The target is FmhA, a protein from Bacilli.

Target sequence: MQFVNITPEEFEQFTQNNFSHYTQTRVYFDSREQKQGDAHLLGVKNDSGEVLAAGMFTEARALKYFKYFYSQRGPVMDYNNIALVDFYFKSLTTYLKKHNCLYVLLDPYILENIRSADGEILKSFDNRTLIQTLDKLGYQHQGYSVGYSQTSQIRWHSVLDLTNKTPNQLLKEMDYQTRRNIKRTEEMGC

Starting minibinder: NEFLDSPLFDPDDPEDVALRARARAIAAANPGATAIFAFVWYDDDGRERVTVLVRDARGRIFHLTN

Backbone model:
């Protein structure tokens, strides 16, 4: 499996063939790019080049040198495939750190309950292994949301490595990466 | 506050100065919680918003938006 930036066409094909919220679609990506130009399309491909997971993540300025990232109702994958989940989120963490991410929020469309109009639980899903897997990877479970279709969805967030590093350590790591990028540009004749 | 008083805020950057000030105001309205992160974003109407992430005494993280 490989974690890669995928094309808008690959994202469109994947989200048409897998259940996804409207905020995880080619149309929403195109709208976002026209207005902000801040989206990353991040997927996992198998050895045959087939997309197994995909998500749109938007970045925004957190501080001068840092970003936050958000995947609204994403990433999209088979969350019952724990090996895929483990690979995607491990790879995602590495990717986000390279992009100076201090915080990521994601609320994938994962069902917890289906309820009647009176609020009675009609069906429940056991997400304990998923929650534990993500928590072990630094993605803390923050509760559930209720959708318009009488469903409950799971919300996660992650504070990447910030809890184990001081602000000075984070700044030193960022400054090194920034200096390296500037030096590389100068060597290329800028 | 370890985050709000940190050197991650550049004092010579007007956006960092403004964010710190707005984040302090939002945190002050919620004295039982500790700010751990803050960021600026723009809603669908183009209005600038500030969200502060706070951790309460039980370790739960909440979003406070102004």

All structures and outcomes here come from comparing computed predictions, and none is measured.

What does S6D do to a binder loop whose Ser6 rests against target Pro167? The variant ranks worse than the start, which remains the parent sequence, the best design so far and the basis for the next edit. No reliable pose emerges, so it is only a guess that a charge is unwelcome beside the nonpolar proline.

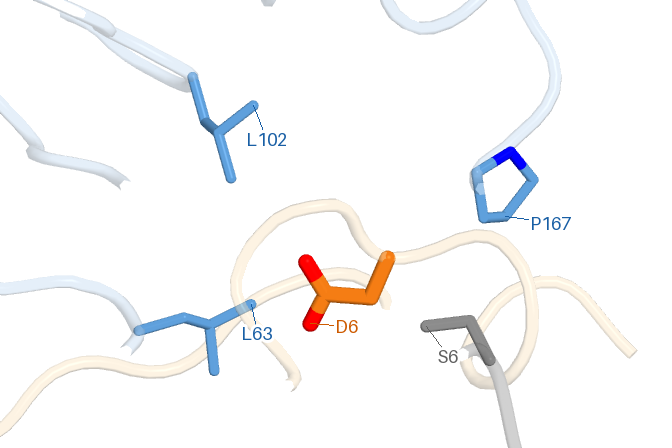
S6D overlaid on the parent's pose, with the old side chain gray, the new one orange, and target Leu63, Leu102 and Pro167 blue. Throughout, dashed lines are the polar contacts of just the one model drawn; only those that persist from model to model count as bonds in the text.

How does E15R/I61M fare, given that the binder's helical Glu15 forms a salt bridge with target Arg61, while its strand residue Ile61 grazes target Gln140, Gln142 and His157? It ranks better and becomes the parent sequence. Binder Met61 settles against target Gln140, and Arg15 lies against target Arg61 despite their like charges. The flexible methionine may fit well enough to offset the lost salt bridge, but neither edit is tested alone.

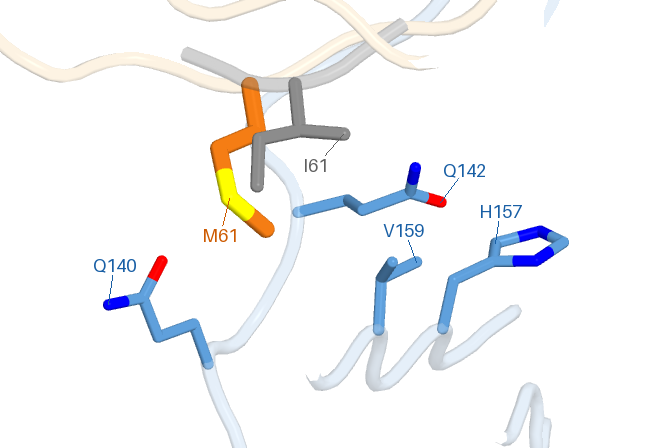
I61M beside target Gln140, Gln142 and His157.

What follows from D13S/R15F, when both binder residues touch target Arg61, loop residue Asp13 through a salt bridge? The pair ranks worse and is dropped. In a shifted pose, binder Phe15 meets target Arg61 and Leu63, while Ser13 keeps only a contact with target Lys64. Losing the charge pair is a plausible cost.

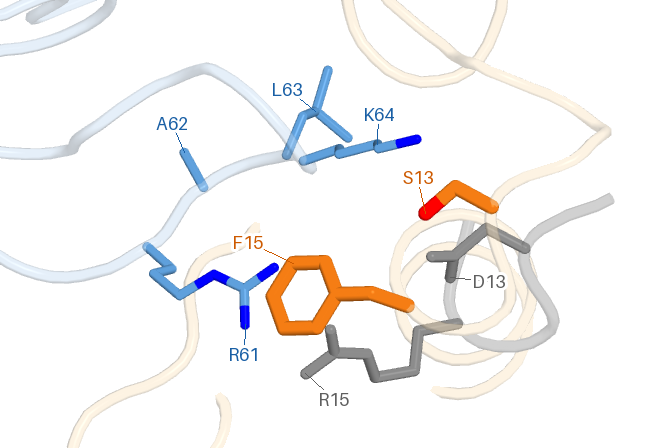
D13S/R15F with target Arg61, Leu63 and Lys64.

Binder Pro7 sits in a loop against target Leu171, so what comes of P7Y? This step ranks far worse, and the binder cannot be placed with confidence. Proline restricts the backbone and may hold the loop in a shape that tyrosine does not.

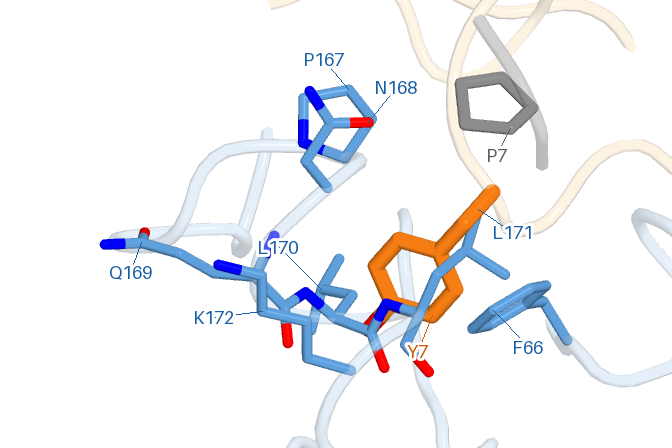
P7Y overlaid on the parent's pose near target Phe66, Pro167 and Leu171.

On the binder's strands, Phe37 nestles among target Ala62, Tyr68, Leu102 and Tyr103, and His63 hydrogen-bonds to target Tyr103 and Gln142. What does F37Y/H63P do? It ranks far worse, with no dependable pose. A hydroxyl may be awkward in that largely nonpolar patch, or proline may disrupt the strand.

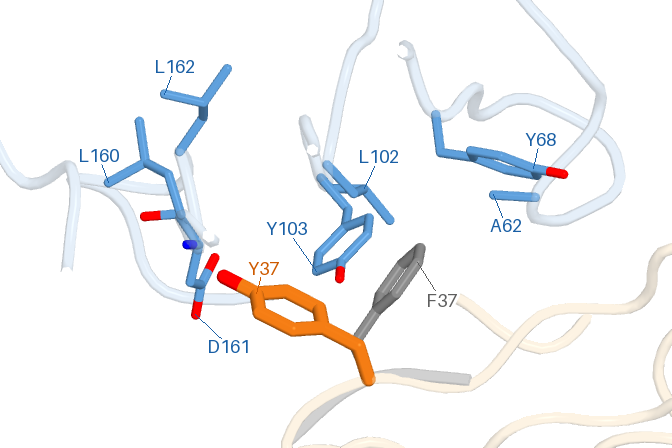
F37Y overlaid on the parent's pose among target Ala62, Tyr68, Leu102 and Tyr103.

What about F9L/L53M, where the binder's loop residue Phe9 touches target Leu63 and its strand residue Leu53 touches target Tyr103? The result ranks far worse. Without a trustworthy pose the cause is unclear, though both edits keep nonpolar side chains, suggesting that shape matters for at least one.

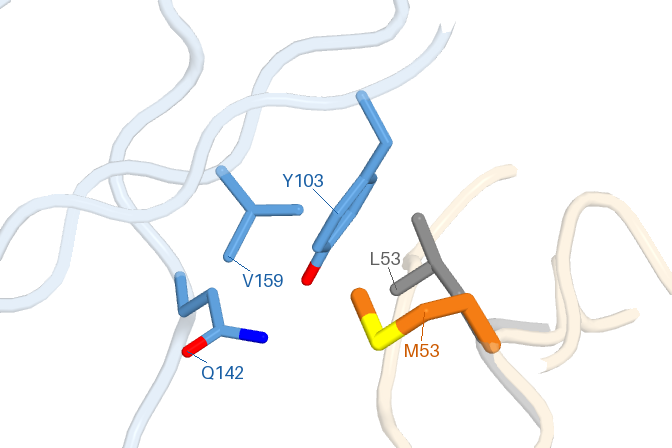
L53M overlaid on the parent's pose near target Tyr103, Gln142 and Val159.

Binder Glu2 lies in a loop against target Pro167, while Ala27 in the binder's helix and Val40 and Arg60 on its strands make no lasting target contact. How does E2P/A27M/V40S/R60V compare? It ranks better, and all four edits carry forward. None of the new residues holds a consistent contact, and binder Met61 leaves target Gln140, so the contacts do not explain the gain.

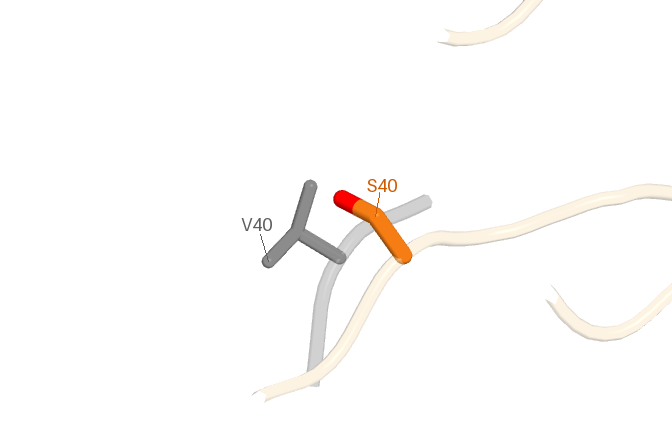
V40S, with no target residue near enough to draw.

What happens with the strand edits I36T/R55L/F62Y/H63N? In the parent sequence, binder Arg55 hydrogen-bonds to target Gln140, Ile36 and His63 skim target Val159 and Gln142 respectively, and Phe62 has no regular partner. The variant ranks far worse and finds no convincing placement. Leucine cannot make arginine's hydrogen bond, but any of the edits could be responsible.

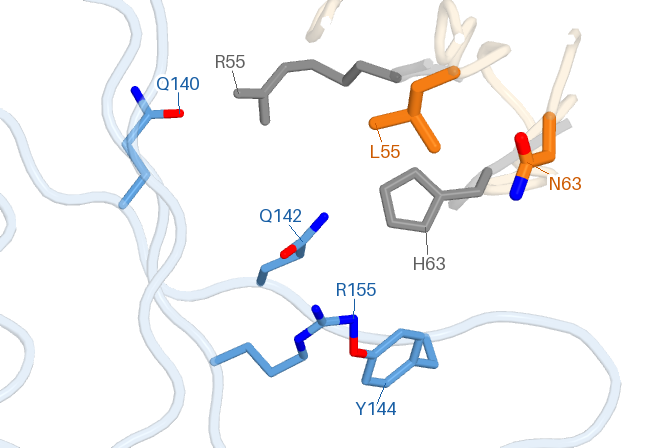
R55L/H63N overlaid on the parent's pose near target Gln140, Gln142 and Arg155.

Where does R15M/F37I land, with binder Arg15 beside target Arg61 and binder Phe37 in the patch around target Tyr68? It ranks about level, so the parent sequence stays. Binder Met15 still touches target Arg61, and Ile37 keeps the phenylalanine's partners. The pose shifts, bringing binder Phe3 and Leu8 onto target Leu63 and binder Ile36 onto target Tyr103, yet these contacts yield no net gain.

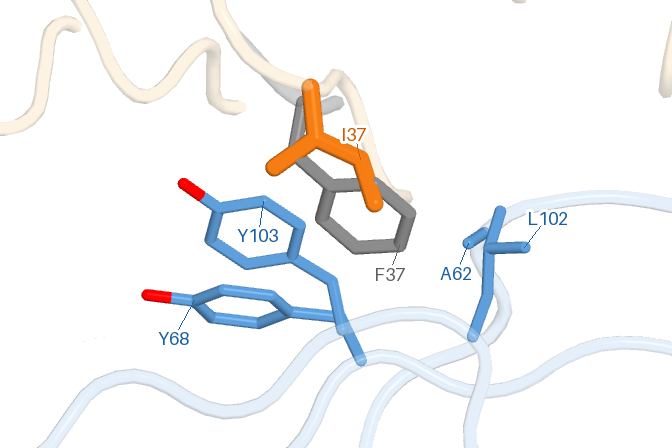
F37I among target Ala62, Tyr68, Leu102 and Tyr103, with the old binder overlaid on the new pose.

What is the effect of F37L/R55E, which alters binder Phe37 in that same patch and Arg55, the binder's link to target Gln140? The design ranks far worse. Binder Leu37 keeps target Leu102 and Tyr103 but misses Ala62 and Tyr68, and binder Glu55 finds no stable partner. Thinner packing and the missing hydrogen bond may both contribute.

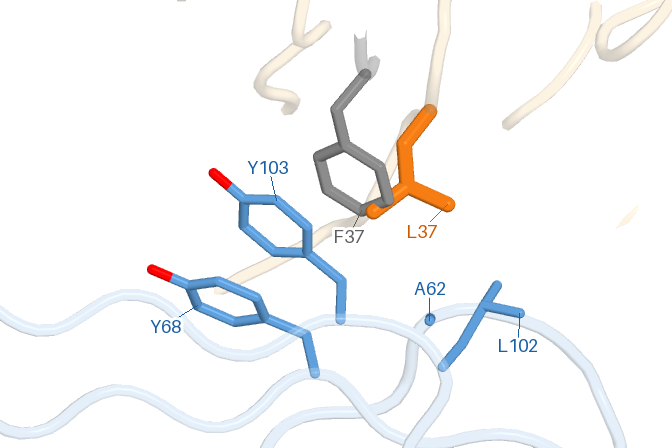
F37L with target Ala62, Tyr68, Leu102 and Tyr103.

Asp16 in the binder's helix forms a salt bridge with target Arg61, touches target Leu63 and Lys64, and hydrogen-bonds to the latter's backbone. How does D16N/R55K do, also changing the binder's contact with target Gln140? It ranks far worse, and its pose is uncertain. Asparagine lacks the charge for the salt bridge and lysine has less reach than arginine, so either could be the cause.

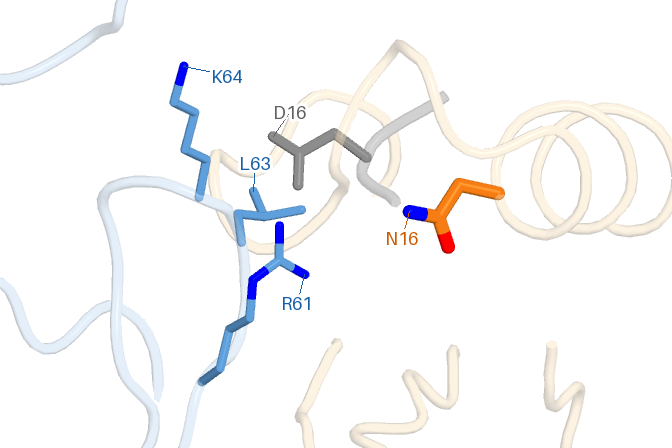
D16N overlaid on the parent's pose near target Arg61, Leu63 and Lys64.

What does F37I/R58Q bring, pairing binder Phe37 in the nonpolar patch with Arg58, a binder loop residue lacking any settled contact? This combination ranks better and is adopted. Binder Ile37 again covers the whole patch, and the pose shifts to give binder Phe3, Leu8 and Ile36 the contacts seen with R15M/F37I. Binder Gln58 gains no partner. The advantage over that earlier pair could come from keeping Arg15 or from replacing Arg58.

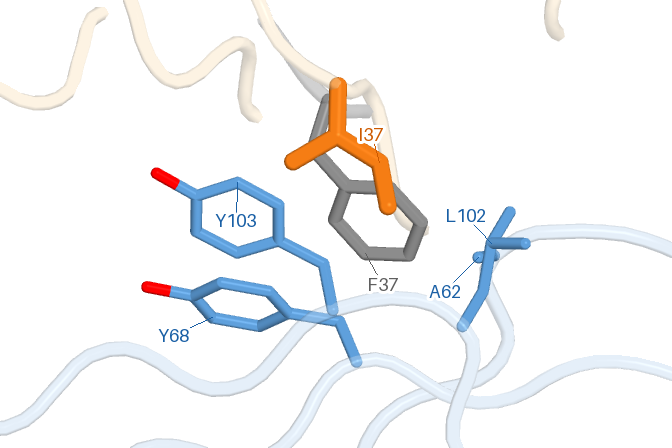
F37I with target Ala62, Tyr68, Leu102 and Tyr103, the old binder superimposed on the new pose.

What does W41S change, at a binder strand position with no persistent target contact? The edit ranks better and joins the parent sequence. Binder Ser41 does not engage the target either, so the benefit is presumably indirect.

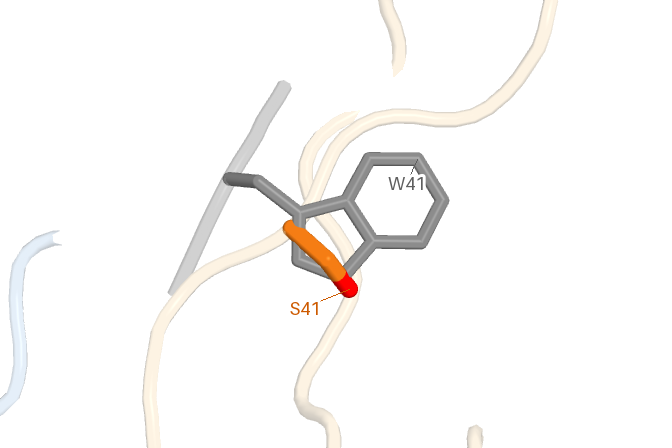
W41S, with no target residue close enough to show.

How does D16E/F39Y fare, with binder Asp16 held by target Arg61 and Lys64, and the binder's strand residue Phe39 lying on target Ala60, Ala62 and Tyr68? It ranks far worse. Binder Glu16 keeps the aspartate's contacts, but Tyr39 loses target Ala62, Ile37 loses target Tyr103, and a backbone hydrogen bond between binder Ser40 and target Arg61 disappears. Either larger side chain may nudge the strand out of place.

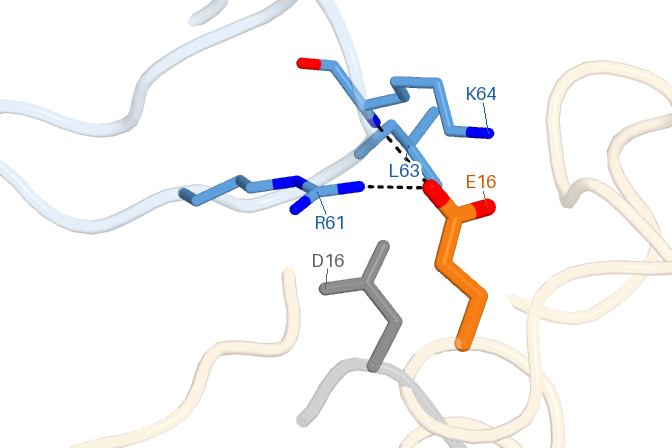
D16E beside target Arg61, Leu63 and Lys64.

Leu8 in the binder's loop now leans on target Phe66, so what results from L8E? The variant ranks far worse. The pose moves, binder Glu8 only brushes target Leu63 and Pro167, and binder Asp13 parts from target Lys64. A carboxylate is probably a poor match for this greasy surface.

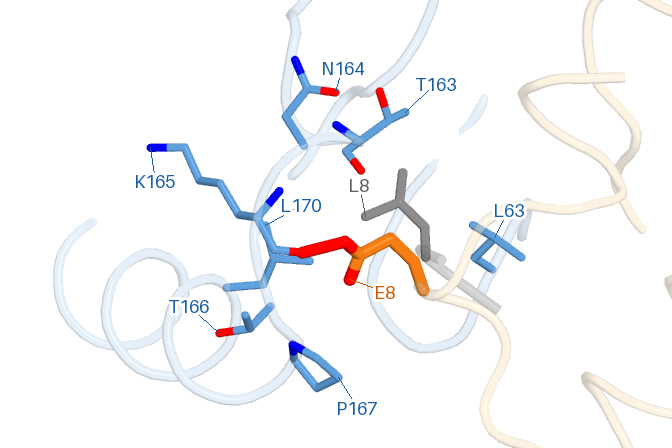
L8E near target Leu63, Pro167 and Leu170.

What about I37V/Y42F, on the binder strand where Ile37 fills the nonpolar patch and Tyr42 touches target Gln36? This step ranks far worse, leaving no reliable pose to inspect. Valine may underfill the patch, or the tyrosine's hydroxyl may matter.

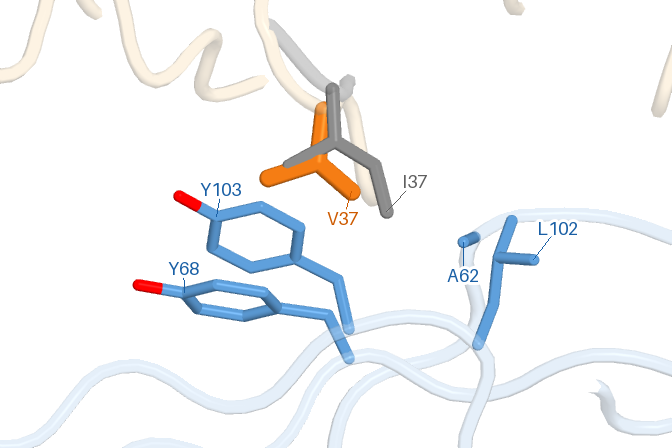
I37V overlaid on the parent's pose among target Ala62, Tyr68, Leu102 and Tyr103.

What does D16W do where binder Asp16 links target Arg61 and the backbone of target Lys64? It ranks far worse, and the binder's position is unresolved. Bulky, uncharged tryptophan likely cannot replace those close polar interactions.

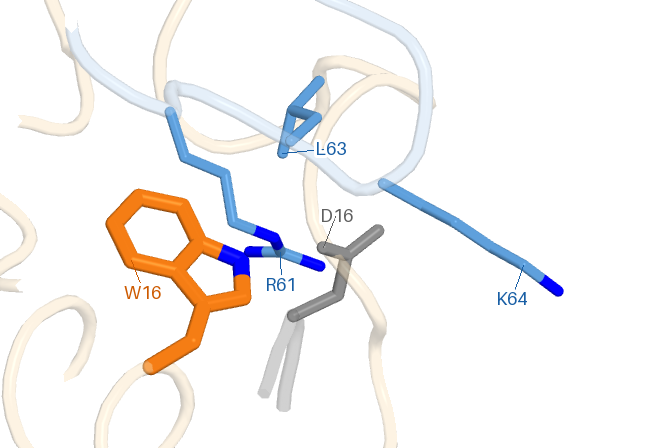
D16W overlaid on the parent's pose near target Arg61, Leu63 and Lys64.

The best design overall carries E2P/E15R/A27M/F37I/V40S/W41S/R58Q/R60V/I61M. It ranks far better than the start, and its interface is predicted with confidence.

Final sequence: NPFLDSPLFDPDDPRDVALRARARAIMAANPGATAIIAFSSYDDDGRERVTVLVRDAQGVMFHLTN

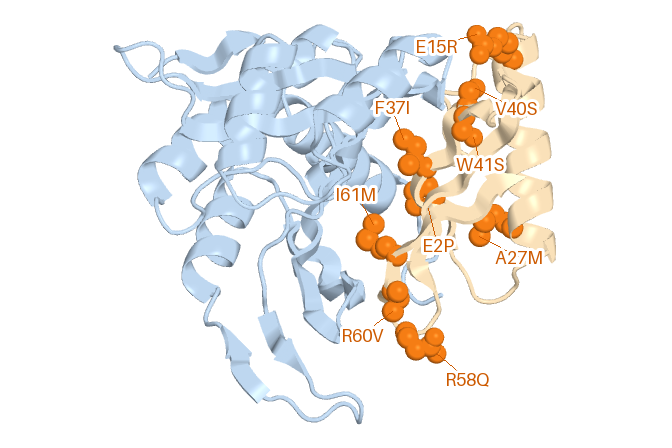
The final complex, with the target pale blue, the binder pale orange and the changed side chains as orange spheres.

The predictions favor a binder that combines acidic and nonpolar contacts around target residues 60 to 68. Binder Asp13 and Asp16 pair with target Arg61, and binder Asp10 with target Lys64. A short acid looks best at position 16, since every variant replacing it ranks far worse, although only tryptophan is tested alone. Binder Ile37 and Phe39 cover the patch around target Ala62 and Tyr68, with Ile37 also reaching target Leu102 and Tyr103. Isoleucine or phenylalanine suits position 37, while tyrosine, leucine and valine appear only in poorly ranked pairs. The binder's Phe3, Leu8 and Phe9 supply nonpolar cover for target Leu63, Phe66 and Leu102.

Around this core, the modelled interface joins the backbones of binder Ser40 and target Arg61, sets binder Leu53 against target Tyr103, and places binder Arg55 and Met61 at target Gln142. The predictions also favor keeping binder Pro7 and having serine rather than tryptophan at position 41. They disfavor acids at binder positions 6 and 8 and, less conclusively, removing the charge at 13 or replacing Arg55.